A nanobody against a Mov34/MPN/PAD-1 family protein

How do you grip a surface that mixes greasy side chains, charged groups and an open stretch of backbone? Nonpolar groups gain from being covered, but any polar group stripped of its water needs a new partner. That is the problem at this site on a Mov34/MPN/PAD-1 family protein from Alicyclobacillus acidiphilus.

Here is the target: MTLWNESRSVYPAALLAALVDHAIAAWPNECVGLVVSRGDRAWAIPLPAAASPTQVWALEDWLISTLYSLEDAGIPILAAYHSHPGGLAAPSEADVHFAATARDHILLVKTNGTFIPKVFTWTADLK

And here is our starting nanobody: QVKLQESGGGLVQPGESLTLSCAVSVRIDDLFNVGWYRQAPGKQREMVASITSGGNTIYLDSVKGRFTVSRDNTKNTVKLQMNSLKPEDTAIYYCNALKFEGVFLNQYWGQGTQVTVSS

The predicted pose of the binder on its target:
Amino acid sequence: MTLWNESRSVYPAALLAALVDHAIAAWPNECVGLVVSRGDRAWAIPLPAAASPTQVWALEDWLISTLYSLEDAGIPILAAYHSHPGGLAAPSEADVHFAATARDHILLVKTNGTFIPKVFTWTADLK
Amino acid sequence: QVKLQESGGGLVQPGESLTLSCAVSVRIDDLFNVGWYRQAPGKQREMVASITSGGNTIYLDSVKGRFTVSRDNTKNTVKLQMNSLKPEDTAIYYCNALKFEGVFLNQYWGQGTQVTVSS
């Protein structure tokens, strides 16, 4: 049973380009971050992380502090994102718990010398 | 570009106090979040104290009641008052700030200041 569906991107091109830039800067390691809504705009939040080419772990205390600040400011989280430098075009099971912090997940997939964003929307509440 | 510079670290005995200061090169009101982190040898960096965008403070449980984070908009500084210091507080202490710029919420770190509490 698939826990998510791939969906058309509704994110601004400038935002998606910024996520691609983050994935390129982190290569050959995975990158991770959040996309938030502030006013009429979407913003990227690169997360500090320990990473390898196949795994990424956000710095937990930094993430928690940031989540509190977003909540205080009333800033909703639209998506989580991370990159797959190895080109796997779907979220892994290990990604599920982080990805469940938002309805959407943006996966940056290494393709032809760059990264291509793919948007996934979760189909059910995750534990 | 935001620059952060820590000061006030040093060598102290258990039970003593230190005040760490972080000079910020932009107005503190332009920052989304500020805080203090620390890293002991062989350990991961951990949050010590943070001031959220709404002005609320968050502390690591082991420093609650002993440490106080504050900001001084007049001097453009963020301070960490550390009382009742213990050997386990020995670490490099880093100032951290967040700012919305372009399409990013960018993070900035200072170079760190060493705090050593003799055993």

Every structure and outcome here comes from computation, not from measurement at the bench. Residues are numbered sequentially along each chain, not by an antibody scheme. Each variant makes one mutation in the template, the best nanobody so far.

At the start, the nanobody's CDR3 loop pairs backbone to backbone with a target strand at Ala44. CDR1 and CDR2 meet a helical stretch bearing the target's Tyr68, Ser69 and Asp72, while framework and CDR3 side chains gather around the target's Trp62.

We begin with p.Leu105Trp, and predicted affinity is far lower. In the template, this CDR3 leucine rests against the target's Ile45 while its backbone hydrogen-bonds to Ala44. With tryptophan, the nanobody cannot be placed reliably. Perhaps the bulky indole prevents the two backbones from meeting.

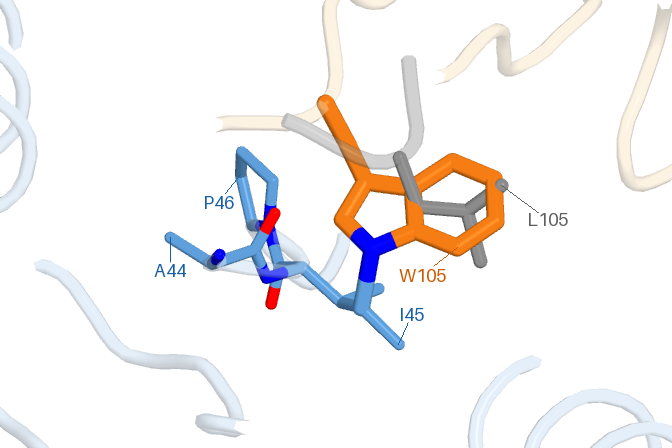
The p.Leu105Trp mutation beside target Ala44, Ile45 and Pro46, with the old side chain gray, the new one orange and target residues blue. Here and below, any dashes link polar atoms that lie close in one sampled model; a bond that most other predictions lack is treated as absent in the text.

In CDR2, p.Ile58Trp is expected to give a much weaker binder. The isoleucine lies against the target's Tyr68. Two aromatic rings can stack well, but no dependable arrangement emerges here, so tryptophan may simply be too large.

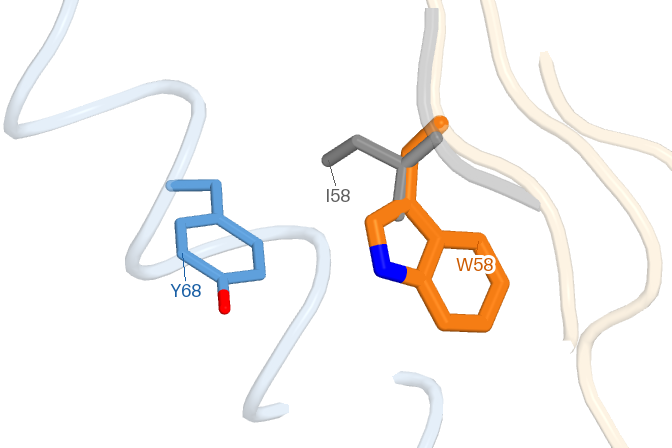
The p.Ile58Trp variant laid onto the template's pose, near target Tyr68.

The mutation p.Gly54Gln is predicted to destabilize the complex severely. This CDR2 glycine only grazes the target's Asp72, and the variant's position on the target is uncertain. So slight a contact does not explain the loss.

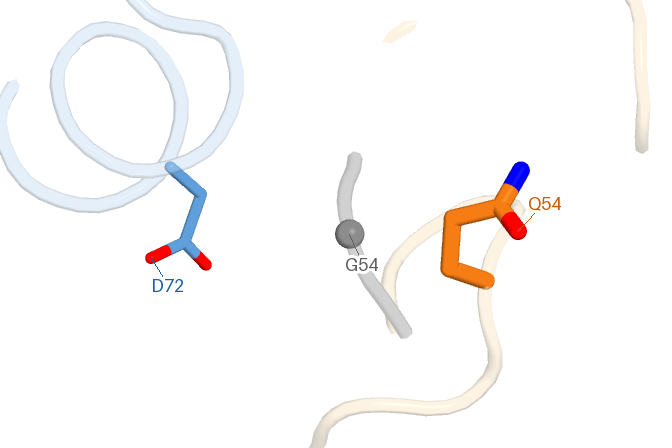
Target Asp72 with p.Gly54Gln, superimposed on the template's pose.

With p.Glu101Met, predicted affinity falls sharply. The CDR3 glutamate makes only glancing contact with the target's Trp43. Methionine might seem a better neighbor for an indole, yet no convincing complex results. The lost charge may matter in a way the contacts do not reveal.

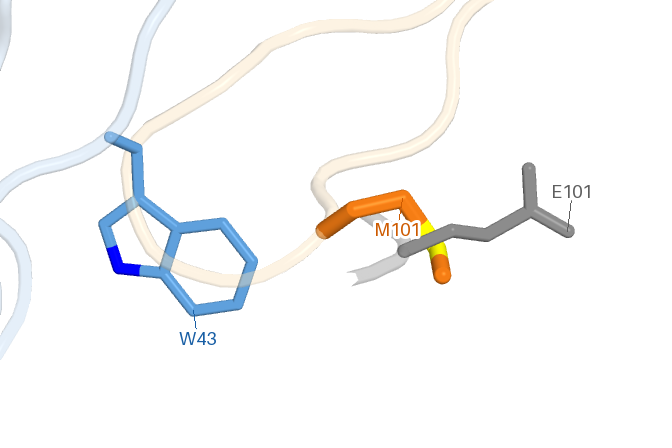
The p.Glu101Met variant overlaid on the template's pose, beside target Trp43.

Over in CDR1, p.Asn33Tyr is expected to be a far weaker binder. The asparagine hydrogen-bonds to the target's Ser69. We have no trustworthy contacts for tyrosine, but its hydroxyl sits much farther from the backbone and plausibly overshoots that partner.

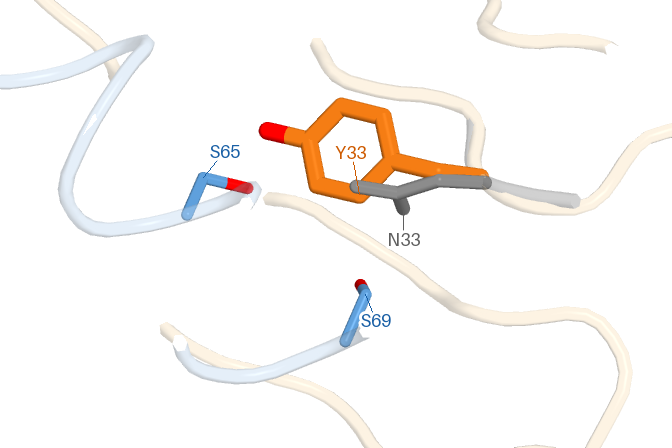
Target Ser65 and Ser69 with p.Asn33Tyr, laid onto the template's pose.

Now take p.Thr52Ser, for which predicted affinity is lower. This CDR2 threonine touches the target's Ser69 and hydrogen-bonds to Asp72. Serine keeps the hydroxyl and gives up only a methyl group, yet the binding geometry becomes doubtful. That methyl may both fill space and orient the hydroxyl.

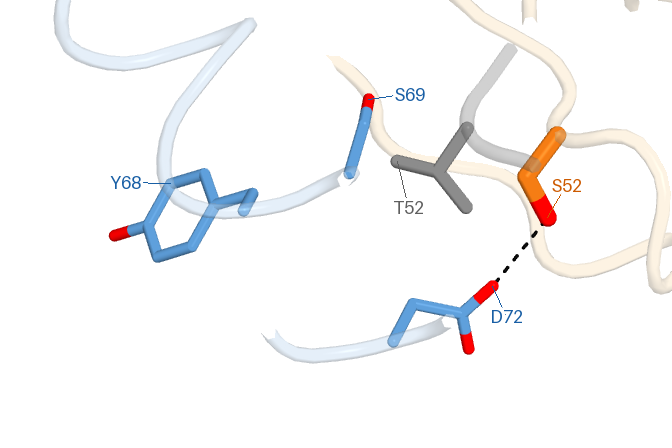
The p.Thr52Ser mutation among target Tyr68, Ser69 and Asp72.

In the same loop, p.Asn56Asp is predicted to destabilize the complex greatly. The asparagine also hydrogen-bonds to the target's Asp72. The variant has no reliable placement, but chemistry suggests a reason: an amide that can donate a hydrogen bond becomes a carboxylate facing another carboxylate.

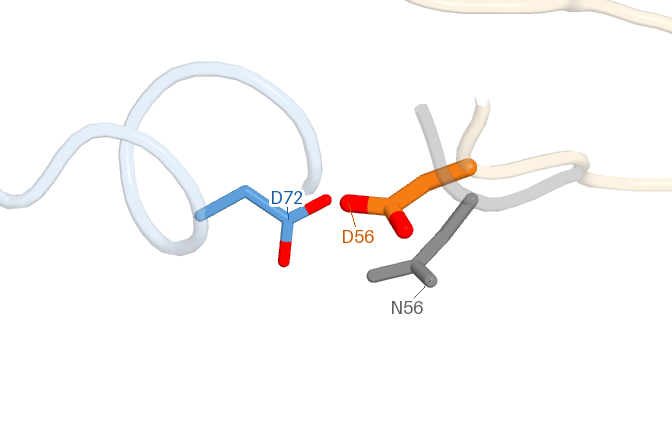
The p.Asn56Asp variant superimposed on the template's pose, next to target Asp72.

Back in CDR3, p.Leu105Tyr has a much lower predicted affinity. The leucine's contacts with the target's Ala44 and Ile45 give way to an uncertain fit. As with tryptophan, a rigid ring may be a poor substitute for a branched aliphatic chain.

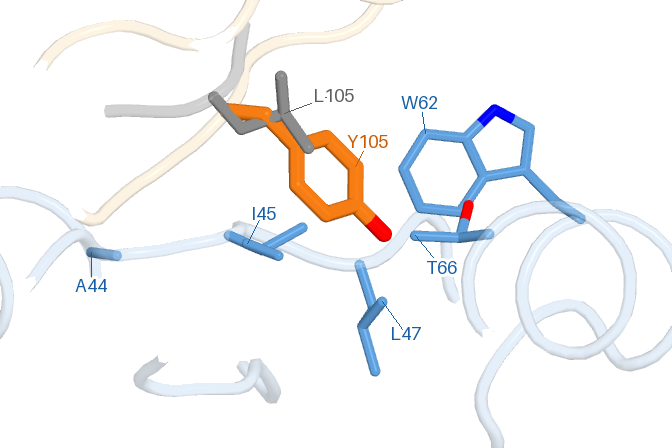
The p.Leu105Tyr variant laid onto the template's pose, with target Ala44, Ile45, Leu47, Trp62 and Thr66.

The p.Val103Leu variant is expected to be a stronger binder. This CDR3 valine contributes a backbone hydrogen bond to the target's Ala44. Leucine keeps that bond and, being longer, also reaches Ala14 and Ala18 on a target helix. Covering those small nonpolar side chains probably accounts for the gain. This variant becomes the template.

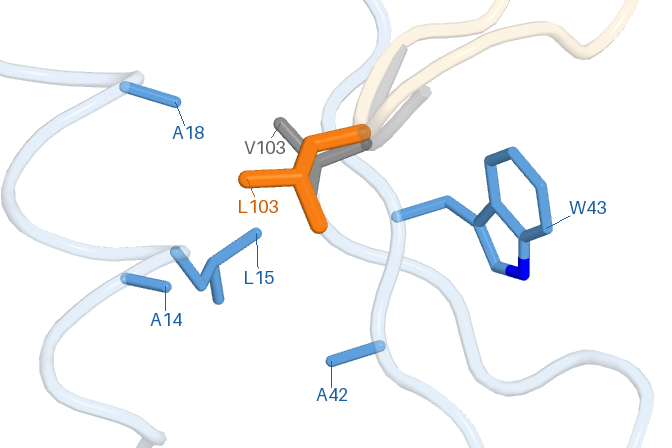
The p.Val103Leu mutation with target Ala14, Leu15, Ala18, Ala42 and Trp43.

On that template, p.Leu105Phe is predicted to destabilize the complex badly. Where leucine meets the target's Ala44 and Ile45, phenylalanine yields no credible arrangement. Its ring has no polar group, so size or shape is the likelier problem for all three aromatics here.

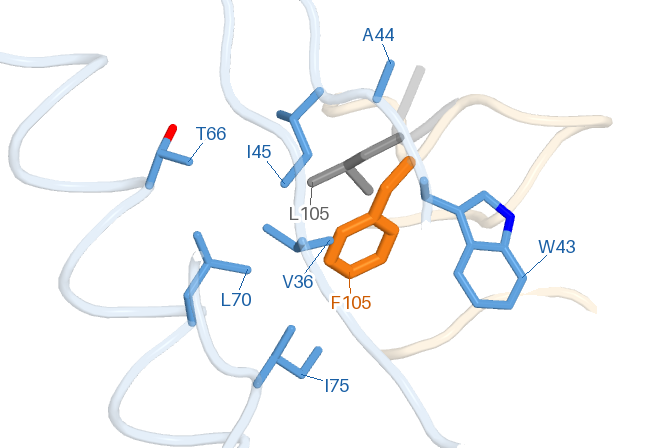
The p.Leu105Phe mutation amid target residues including Trp43, Ala44, Ile45 and Leu70.

For p.Phe100Val, predicted affinity is far lower. This CDR3 phenylalanine nestles against the target's Arg38, Trp43 and Ile75. The variant's contacts are unresolved, but valine is presumably too short to span those side chains.

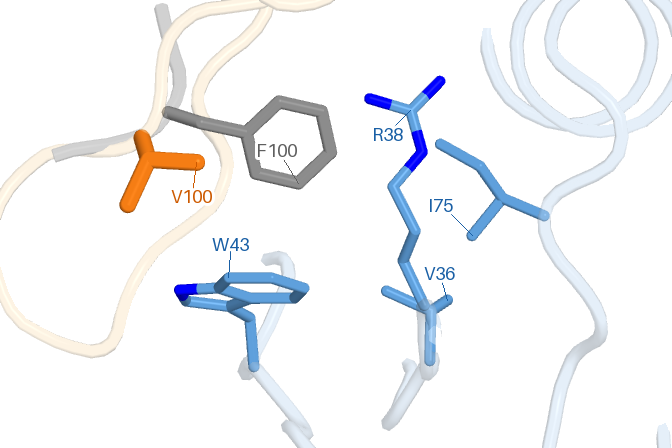
Target Val36, Arg38, Trp43 and Ile75 around p.Phe100Val.

With p.Glu101Leu, we get what is expected to be a much weaker binder. The glutamate merely brushes the target's Trp43, yet without it the nanobody again has no clear position. Two nonpolar replacements now behave alike, suggesting that charge or polarity helps this part of the loop.

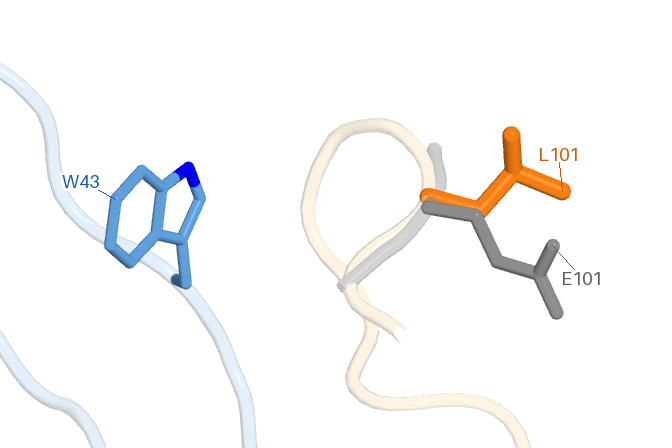
The p.Glu101Leu mutation beside target Trp43.

The mutation p.Leu103Tyr is predicted to stabilize the complex. Tyrosine preserves leucine's backbone bond to the target's Ala44 and its packing against Ala14 and Ala18, and adds contact with Arg41. Elsewhere, the nanobody's Gln107 loses touch with the target's Pro48. The ring's broader surface seems to outweigh that loss, and Tyr103 goes into the template.

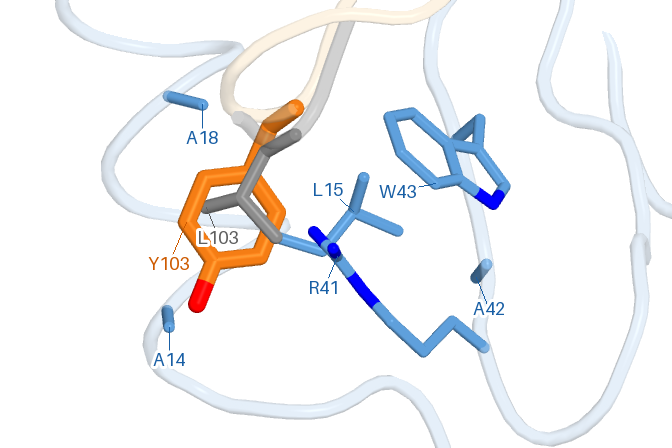
The p.Leu103Tyr mutation with target residues including Ala14, Ala18 and Arg41.

With p.Gly54Arg, predicted affinity is higher. Where glycine hardly reaches the target's Asp72, arginine lies against it and hydrogen-bonds to its backbone. The nanobody's framework Gln44 also gains contact with the target's Trp57. Since glutamine at position 54 fares so poorly, length alone is an unlikely explanation. Positive charge near an aspartate may help, although no salt bridge is seen. We carry Arg54 forward.

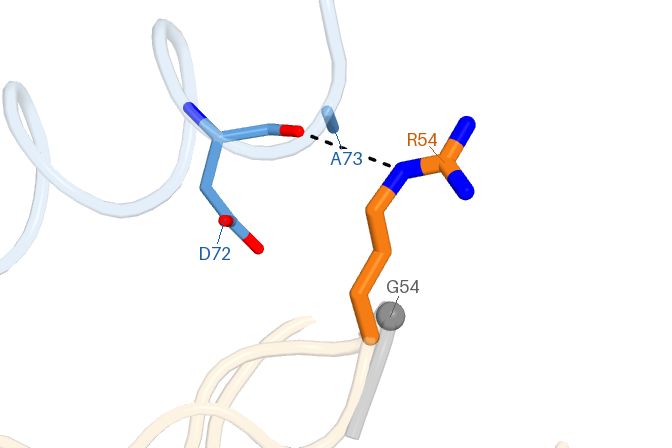
Target Asp72 and Ala73 beside p.Gly54Arg.

The mutation p.Ile58Leu leaves predicted affinity essentially unchanged. Leucine leans on the target's Tyr68 as isoleucine does, suggesting that either medium-sized aliphatic chain fits where tryptophan does not. The template keeps isoleucine.

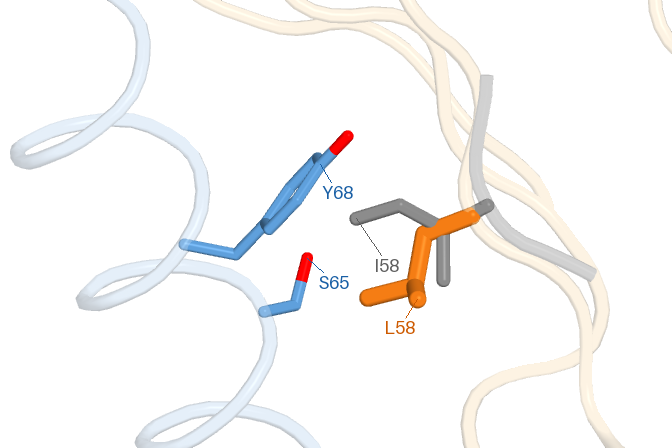
The p.Ile58Leu mutation near target Ser65 and Tyr68.

The best design overall therefore differs from the start by p.Gly54Arg and p.Val103Tyr. It is expected to be a far stronger binder than the starting nanobody, though confidence in its modelled interface is only moderate.

Here is its sequence: QVKLQESGGGLVQPGESLTLSCAVSVRIDDLFNVGWYRQAPGKQREMVASITSRGNTIYLDSVKGRFTVSRDNTKNTVKLQMNSLKPEDTAIYYCNALKFEGYFLNQYWGQGTQVTVSS

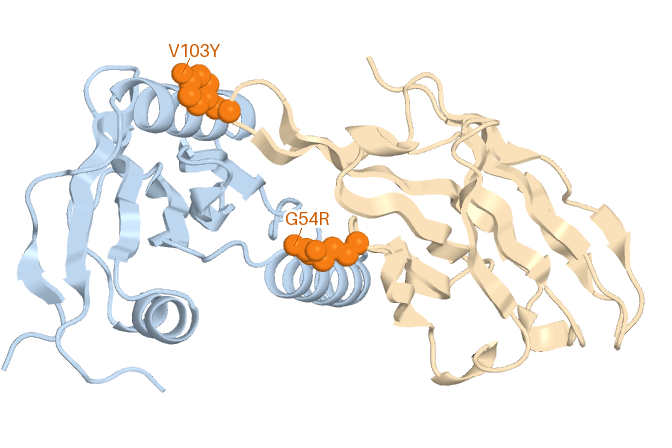
The whole final complex, with the target pale blue, the nanobody pale orange and its changed side chains, Arg54 and Tyr103, as orange spheres.

So what does this target want? Along its strand, the predictions favor a CDR3 that keeps its backbone bonds to the target's Ala44. They favor a large side chain at binder position 103 to cover the target's Ala14 and Ala18, with tyrosine ahead of leucine and leucine ahead of valine. Nearby, the binder does best with an aliphatic Leu105, an aromatic Phe100 and a charged Glu101.

Along the helical face, they favor hydrogen-bond donors around the target's Asp72, supplied by the binder's Thr52, Arg54 and Asn56. The binder's compact, polar Asn33 suits the target's Ser69, and isoleucine or leucine at binder position 58 suits the target's Tyr68. The binder's Phe32 and Phe104 add packing, and its Tyr37, Leu98 and Gln107 cover the target's Trp62, though no variant tests these.

As for what to avoid in the binder, the predictions argue against aromatics at 105, tryptophan at 58, tyrosine at 33 and glutamine at 54. They also disfavor trimming Phe100 or Thr52, making position 101 nonpolar, and placing a negative charge at 56, opposite the target's Asp72.